Shaping a nanobody against CMRF35-like molecule 8

How does a protein grip a surface that is both greasy and charged? This site on CMRF35-like molecule 8 offers a loop with a tryptophan between aspartates, tyrosines on nearby strands, and another loop bearing lysines. A binder has to cover the rings without leaving buried polar groups unpartnered.

The target sequence: MTQQDRASWLPSALALLLLWAPGSWSLSGPRTVTGTVGGSLSVQCQYEEEFTGHVKYWYSDLHKKIVETTKSKREVRRGRVSIRDDPANLTFTVTLDSLTEEDDGTYMCGIDKWGPDPTFQVKVSVFP

The starting nanobody: EVQLVESGGGLVQAGGSLRLSCVASGITISGHVLAWYRQPPGNERDWVATIRDTDTLYADSVKGRFTVSRDNAKNTLYLQMNSLEPEDTATYYCWDKTAFIWGQGTLVTVSS

This is the structural model for those sequences.
């Protein structure tokens, strides 16, 4: 469990962390990833143990839900994009193959749960 | 074409009530997880309420004042909003979490 950032090591004024709310941010990953046209990139997102049985997904406003795991499949591919859930390490990984400049954009890794979904925004930059 | 269409928004004085509707077409919402979100002017979209079958969950800011419900026969999601406050001013969106589809939004303005 390691819910909530521990502000005790930060400037103590940030003890404002006292706002333990339902739906605390428990999904994290890289804020920016880069790749080159024709190459591949991977985005690894880390989650809390409570989400091991939940569906994980990769999303953008442009393409909507691109790929997601299922209850029975921890690895799913749709076209050039795949997602793999690894509950033993509490991570899931999205891999984008054969990158094009159109893959440049803002995406989210997310977890389907009761109530609001945990999500984490990932900026994908693709250059020649 | 699959779409969700909200209605029932408008101008209301603080302390008043409104009932929002979200009608689905092109899909059947029975068995789906549905939610309401709102976007206050100049802010990000915030979660309001979620319903699955008869189970409901609310944001702390609206508990006791708002009630989410559904009528599967009419393919419609509802939000009853009571004791409205100026802070409830926002564009309200319905969300079909199962189908991953947003509605277009309906504006609610609460004046003092």
């Amino acid at each position: 469990m390691t819910q909530q950032d521990r502000a005790s090591w930060l400037p103590s004024a940030l003890a404002l962390l006292l706002l333990w709310a339902p739906g605390s941010w428990s999904l994290s990953g890289p804020r920016t990833v880069t790749g080159t046209v024709g190459g591949s990139l991977s985005v690894q997102c880390q989650y809390e143990e409570e989400f091991t049985g939940h569906v994980k997904y990769w999303y953008s406003d442009l393409h909507k839900k691109i790929v997601e795991t299922t209850k029975s499949k921890r690895e799913v591919r749709r076209g050039r994009v795949s997602i793999r859930d690894d509950p033993a390490n509490l991570t899931f990984t999205v891999t984008l193959d054969s990158l094009t400049e159109e893959d440049d954009g803002t995406y989210m890794c997310g977890i389907d749960k009761w109530g609001p979904d945990p999500t984490f925004q990932v900026k994908v930059s693709v250059f020649p | 074409e699959v779409q969700l269409v909200e209605s029932g928004g408008g101008l209301v004085q603080a302390g008043g009530s409104l009932r929002l509707s979200c009608v689905a077409s092109g899909i059947t919402i029975s068995g789906h997880v549905l939610a309401w979100y709102r976007q206050p002017p100049g802010n990000e979209r915030d979660w309001v309420a979620t319903i699955r079958d008869t189970d409901t969950l609310y944001a702390d800011s609206v508990k006791g004042r708002f009630t989410v419900s559904r009528d599967n026969a009419k393919n419609t999601l509802y939000l009853q909003m009571n004791s409205l406050e100026p802070e409830d001013t926002a564009t309200y969106y319905c969300w079909d979490k199962t189908a991953f589809i947003w509605g277009q939004g309906t504006l609610v303005t609460v004046s003092s």

Residues are numbered sequentially along each chain, not by an antibody scheme. Every structure here is computed, and every verdict on binding is a prediction from it, not a measurement.

Initially, the binder's CDR2 residues Thr50, Arg52, Asp55 and Leu57 surround target Trp114, while framework Trp47 rests on target Gly115 and Pro116. In CDR3, Lys97 forms salt bridges with target Asp112 and Asp117, and Phe100 lies against target Tyr57, Tyr59 and Lys65.

If we built a candidate with R52E and F100L, would it beat the starting design? Probably not; it is predicted to fall short. The mutations reverse a charge beside target Trp114 and remove the ring that meets the target tyrosines. No reliable pose emerges, and either could be responsible.

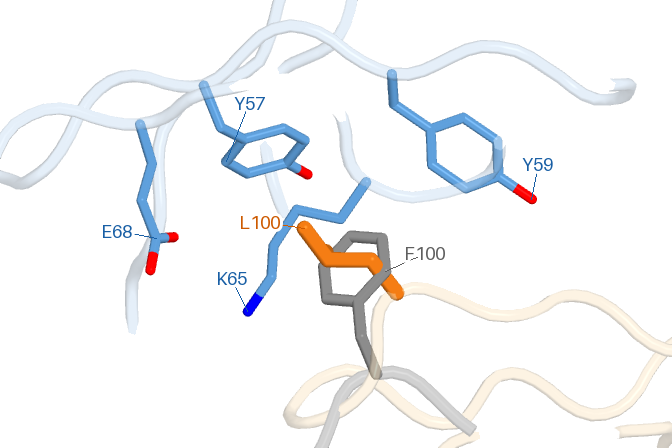
F100L beside target Tyr57, Tyr59 and Lys65, with the old side chain gray, the new one orange and target residues blue. Here and below, any dashes link polar atoms that lie close in one sampled model; the description keeps to bonds found in a majority of the models.

Can a candidate with T50N, I51L and I101T out-bind the starting design? Yes, the prediction says it can. Binder Asn50 keeps threonine's contact with target Trp114 and hydrogen-bonds to the Gly115 backbone, which binder Lys97 releases. Binder Val33 also meets that tryptophan. With binder positions 51 and 101 hardly engaged, the longer-reaching amide is a plausible cause. This becomes the working design.

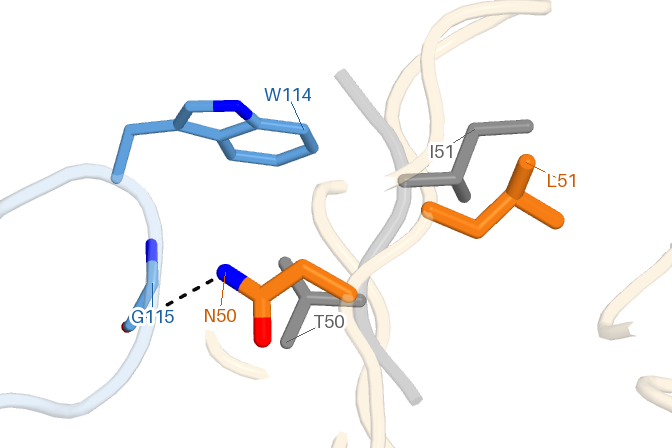
T50N and I51L near target Trp114 and Gly115.

Might adding V33I, L51P and F100Y be expected to weaken binding? Yes, much poorer binding is expected. Binder Leu51 only grazes target Trp114, but proline could distort the strand supporting its CDR2 neighbors. Without a dependable pose, that remains a guess.

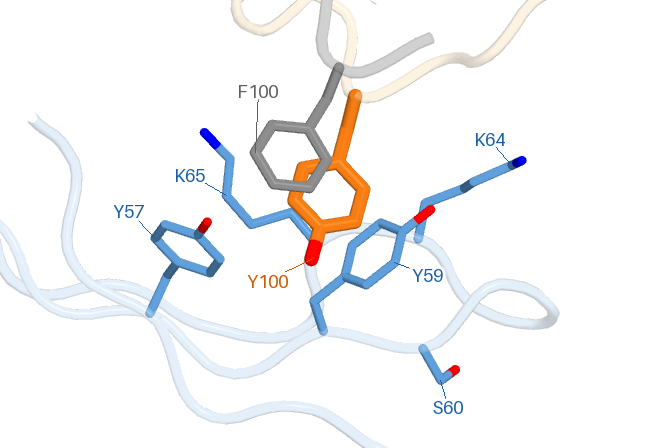
F100Y overlaid on the earlier pose, near target Tyr57, Tyr59 and Lys65.

Is a candidate with L51F, R52K and F100D worth making for tighter binding? No, it is predicted to bind worse. Aspartate might seem a partner for target Lys65, yet it cannot cover the target tyrosines as phenylalanine does. The model is too uncertain to assign blame.

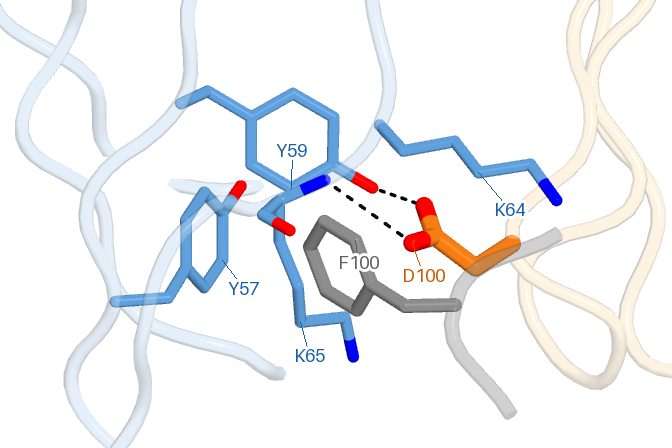
F100D among target Tyr57, Tyr59, Lys64 and Lys65.

Would N50F with K97S beat the working design? Probably not; the prediction falls far short, with no settled pose. Phenylalanine cannot make asparagine's hydrogen bond to target Gly115, and serine lacks the length and charge to bridge to target Asp112 and Asp117.

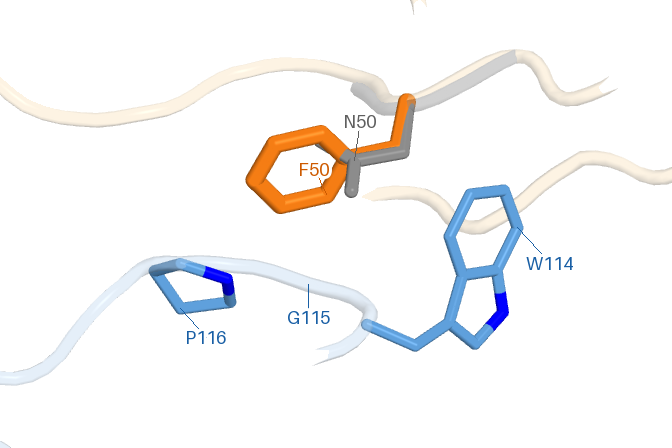
N50F overlaid on the earlier pose, by target Trp114, Gly115 and Pro116.

Can N50F paired with K97Y out-bind the working design? No, its predicted binding is far weaker, and its placement is unclear. Tyrosine has reach but no positive charge for the target aspartates, though N50F again clouds the interpretation.

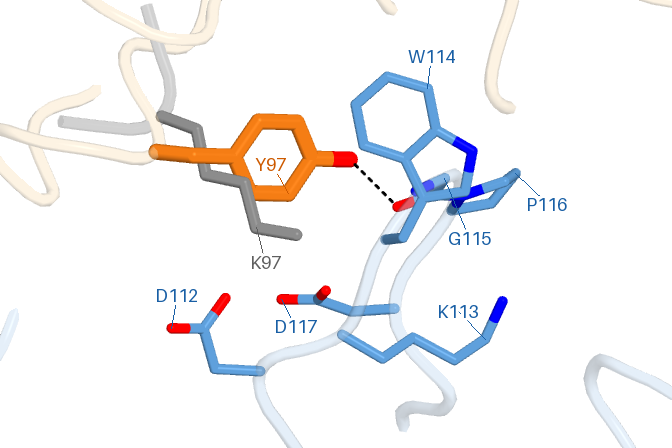
K97Y beside the target loop from Asp112 to Asp117.

Should we expect poorer binding from R52H, K97N and F100W? Yes, far poorer binding is predicted. The original side chains meet target Trp114, the aspartates and the tyrosines respectively, so several patches change at once. No trustworthy pose shows which matters most.

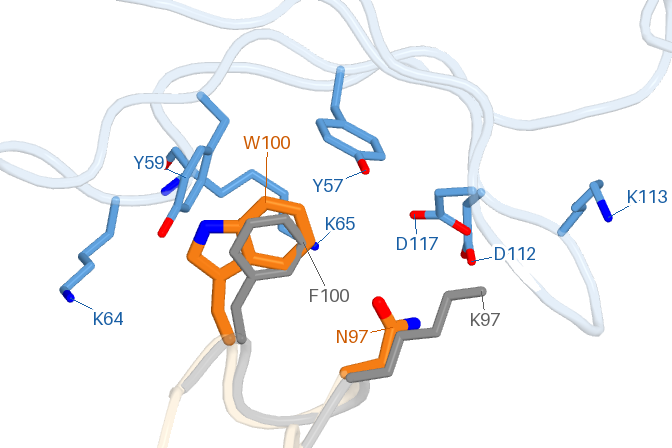
F100W and K97N overlaid on the earlier pose, near target Tyr57, Tyr59, Asp112 and Asp117.

Is a candidate with N50Y and T54S worth synthesizing? Likely so; it is predicted to bind better. Binder Tyr50 gives up asparagine's hydrogen bond but spreads across target Trp114, Gly115 and Pro116. Binder Lys97 regains its bond to that glycine as binder Trp47 loses touch with it. Binder position 54 makes no lasting contact, so the ring's broader coverage probably explains the gain. Both mutations join the working design.

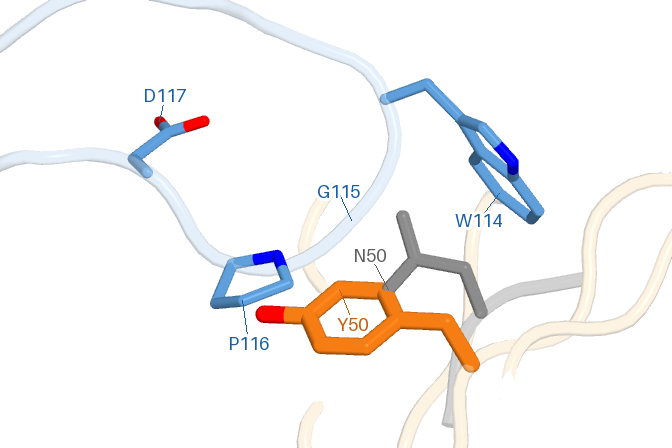
N50Y beside target Trp114, Gly115 and Pro116.

Suppose we built T28S, Y50N and F100G together: would that beat the working design? Most likely yes, and by a large predicted margin. Binder Asn50 touches only target Trp114, binder position 28 stays out of contact, and the phenylalanine's packing disappears. But the pose shifts, and binder Gly100 makes a backbone-to-backbone hydrogen bond with target Lys65.

Elsewhere, binder Tyr37 bonds to the backbone of target Asp117, binder Trp95 meets target Tyr57, and binder Trp47 returns to target Gly115, although Lys97 of the binder loses its bond there. Removing a bulky side chain plausibly lets the main chains approach, but no mutation is isolated. All three are carried forward.

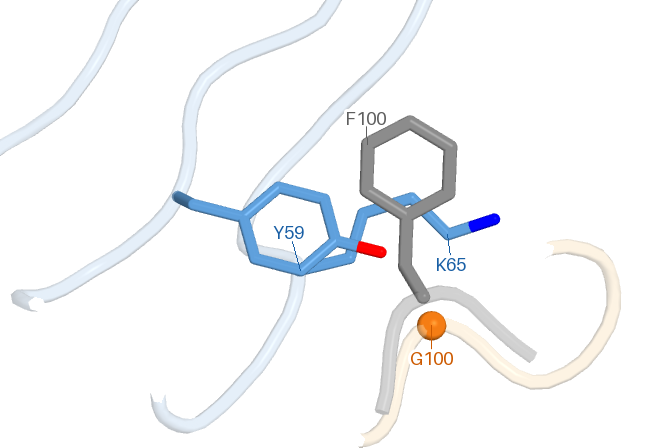
F100G near target Tyr59 and Lys65, with the earlier binder overlaid on the candidate's pose.

Can L57S with G100D out-bind this working design? No, it is computed to fall far short, without a convincing pose. Serine offers target Trp114 less nonpolar surface than leucine, and aspartate may crowd the backbone contact with target Lys65 despite its complementary charge.

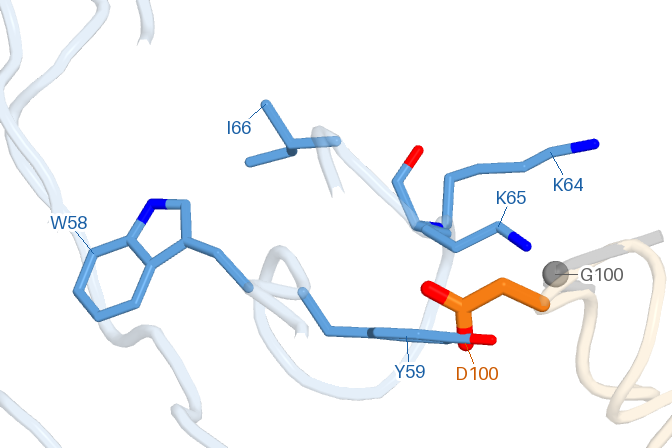
G100D overlaid on the earlier pose, near target Tyr59, Lys64 and Lys65.

Might L51I, G100A and T101D weaken binding? Yes, a large loss is expected. Binder Ala100 touches target Lys65 but lacks glycine's backbone bond, and binder Asp101 loses threonine's contact with target Lys64. The backbone bond between binder Trp102 and target His63 goes too. Even a methyl group may pry these chains apart, though the new aspartate could share the blame.

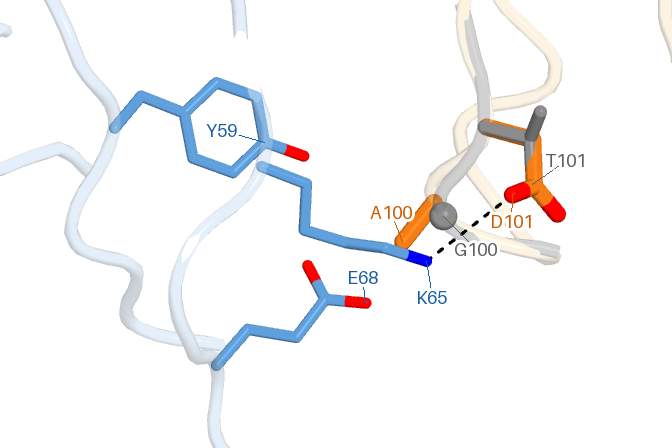
G100A and T101D near target Tyr59, Lys65 and Glu68, with the earlier binder overlaid on the candidate's pose.

Are R52K, D55N and K97E worth making for a tighter grip? No, predicted binding is far worse. The changes beside target Trp114 are conservative, whereas glutamate puts negative charge where lysine pairs with target Asp112 and Asp117. Repulsion is a reasonable inference, with no firm pose to confirm it.

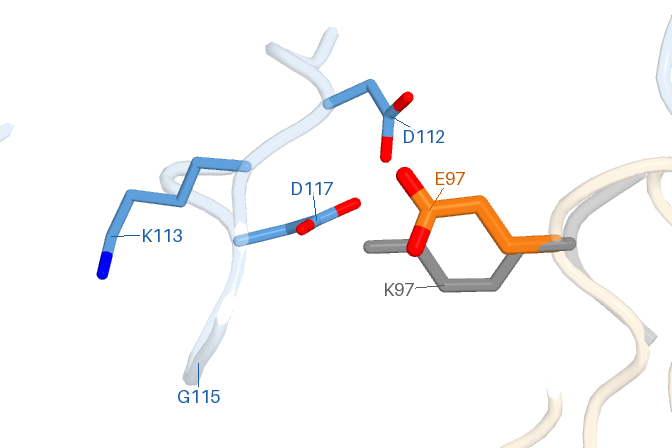
K97E overlaid on the earlier pose, by target Asp112 and Asp117.

Would a candidate with V33I, D55M and T98D beat the working design? Probably not; it is predicted to trail badly. Binder Asp55 lies against target Trp114, while binder Val33 and Thr98 merely brush the target. The candidate cannot be placed reliably, and these contacts do not explain the drop.

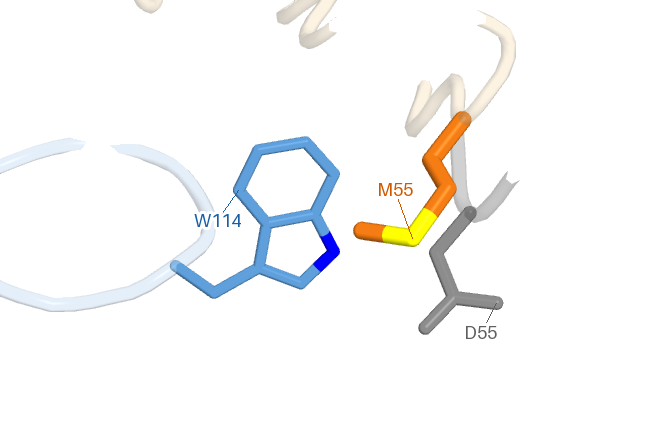
D55M beside target Trp114.

Can N50I, D55Y and L57W out-bind the working design? No, modelled binding is far weaker. Binder Tyr55 and Trp57 still contact target Trp114, with Trp57 extending along the loop, while binder Ile50 moves to target Pro116. New contacts include a salt bridge from binder Glu44 to target Arg31, but binder Tyr37, Trp47 and Trp95 lose their respective holds on target Asp117, Gly115 and Tyr57. Extra bulk seems to buy local packing at the expense of the overall fit.

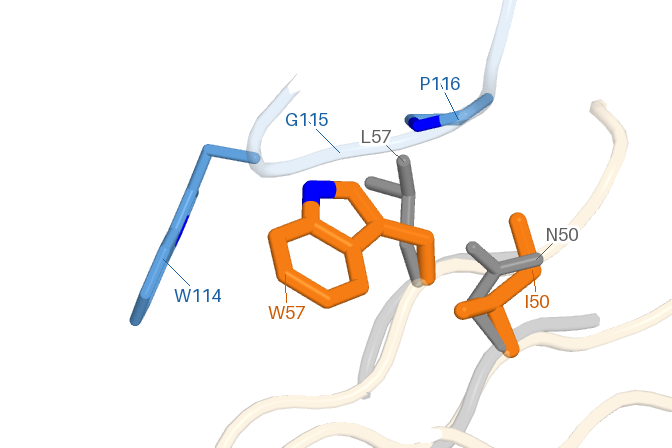
L57W and N50I near target Trp114, Gly115 and Pro116, with the earlier binder overlaid on the candidate's pose.

Might a candidate with D55Y, L57Y and G100I bind more poorly? Yes, much poorer binding is expected. Larger rings could crowd target Trp114, and branched isoleucine could block the approach to target Lys65, though the pose is too uncertain to tell.

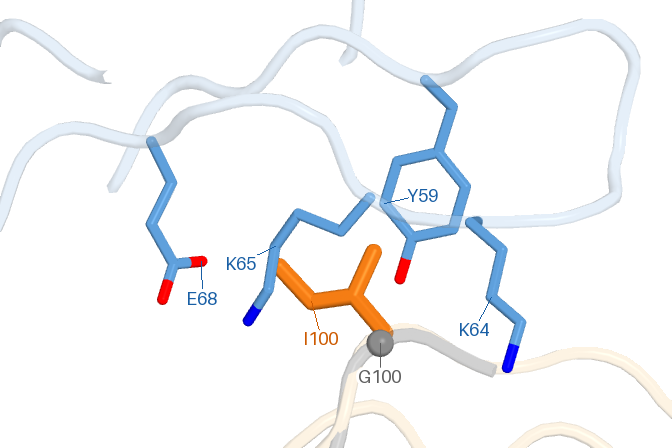
G100I overlaid on the earlier pose, near target Tyr59, Lys64 and Lys65.

Is L57F with G100A worth synthesizing? No, it is predicted to bind far worse, and no clear pose emerges. Alanine may again disturb the backbone bond to target Lys65, or phenylalanine may fit target Trp114 less well than leucine.

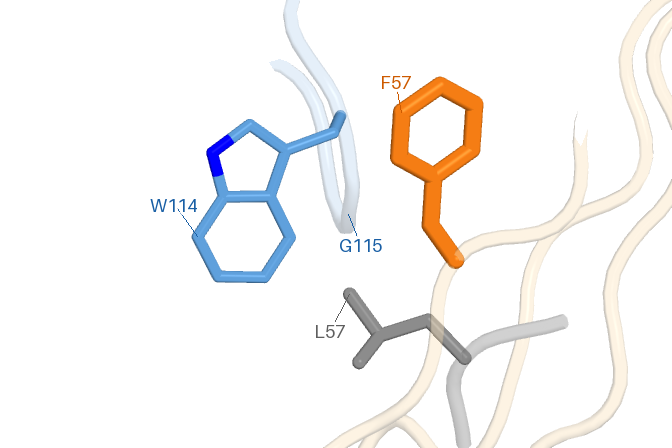
L57F beside target Trp114 and Gly115.

If we built S28T, R52K and G100F, would they beat the working design? Probably not; the prediction falls far short. Binder position 28 remains out of contact, and binder Lys52 still meets target Trp114. Binder Phe100 recovers its packing on target Tyr57, Tyr59 and Lys65 but forfeits the backbone bond. Binder Tyr37 releases target Asp117, and binder Trp95 loses its contact with target Tyr57 and its hydrogen bond to target Tyr59. The ring appears to act as a wedge.

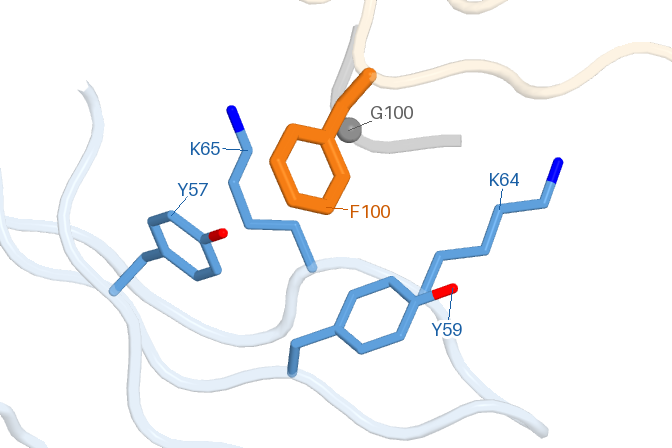
G100F among target Tyr57, Tyr59, Lys64 and Lys65.

The best design therefore carries T28S, T50N, I51L, T54S, F100G and I101T. Its interface is confidently modelled, and its predicted binding is far better than at the start.

Its sequence: EVQLVESGGGLVQAGGSLRLSCVASGISISGHVLAWYRQPPGNERDWVANLRDSDTLYADSVKGRFTVSRDNAKNTLYLQMNSLEPEDTATYYCWDKTAGTWGQGTLVTVSS

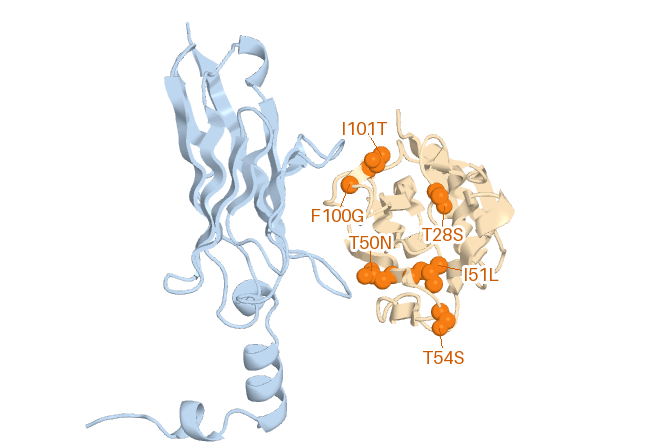
The final complex, with the target pale blue, the binder pale orange and side chains that differ from the start as orange spheres.

So what does this target want? The predictions favor a long, positive side chain, lysine, at binder position 97 to meet target Asp112 and Asp117. They favor glycine at binder position 100, where the backbone bonds to target Lys65, alongside binder Thr101 on target Lys64 and binder Trp102 bonded to target His63. Every candidate giving up that lysine or glycine fares far worse, although each carries other mutations too.

Around target Trp114, the predictions favor binder Asn50, Arg52, Asp55 and Leu57, with tyrosine also serving at position 50 in the earlier pose. The binder's aromatic Tyr37, Trp47 and Trp95, never varied, support the fit. What the predictions discourage is losing the charge at binder position 97, placing acids in this stretch of CDR3, loading CDR2 with several bulky residues, or putting any of the tested side chains on position 100.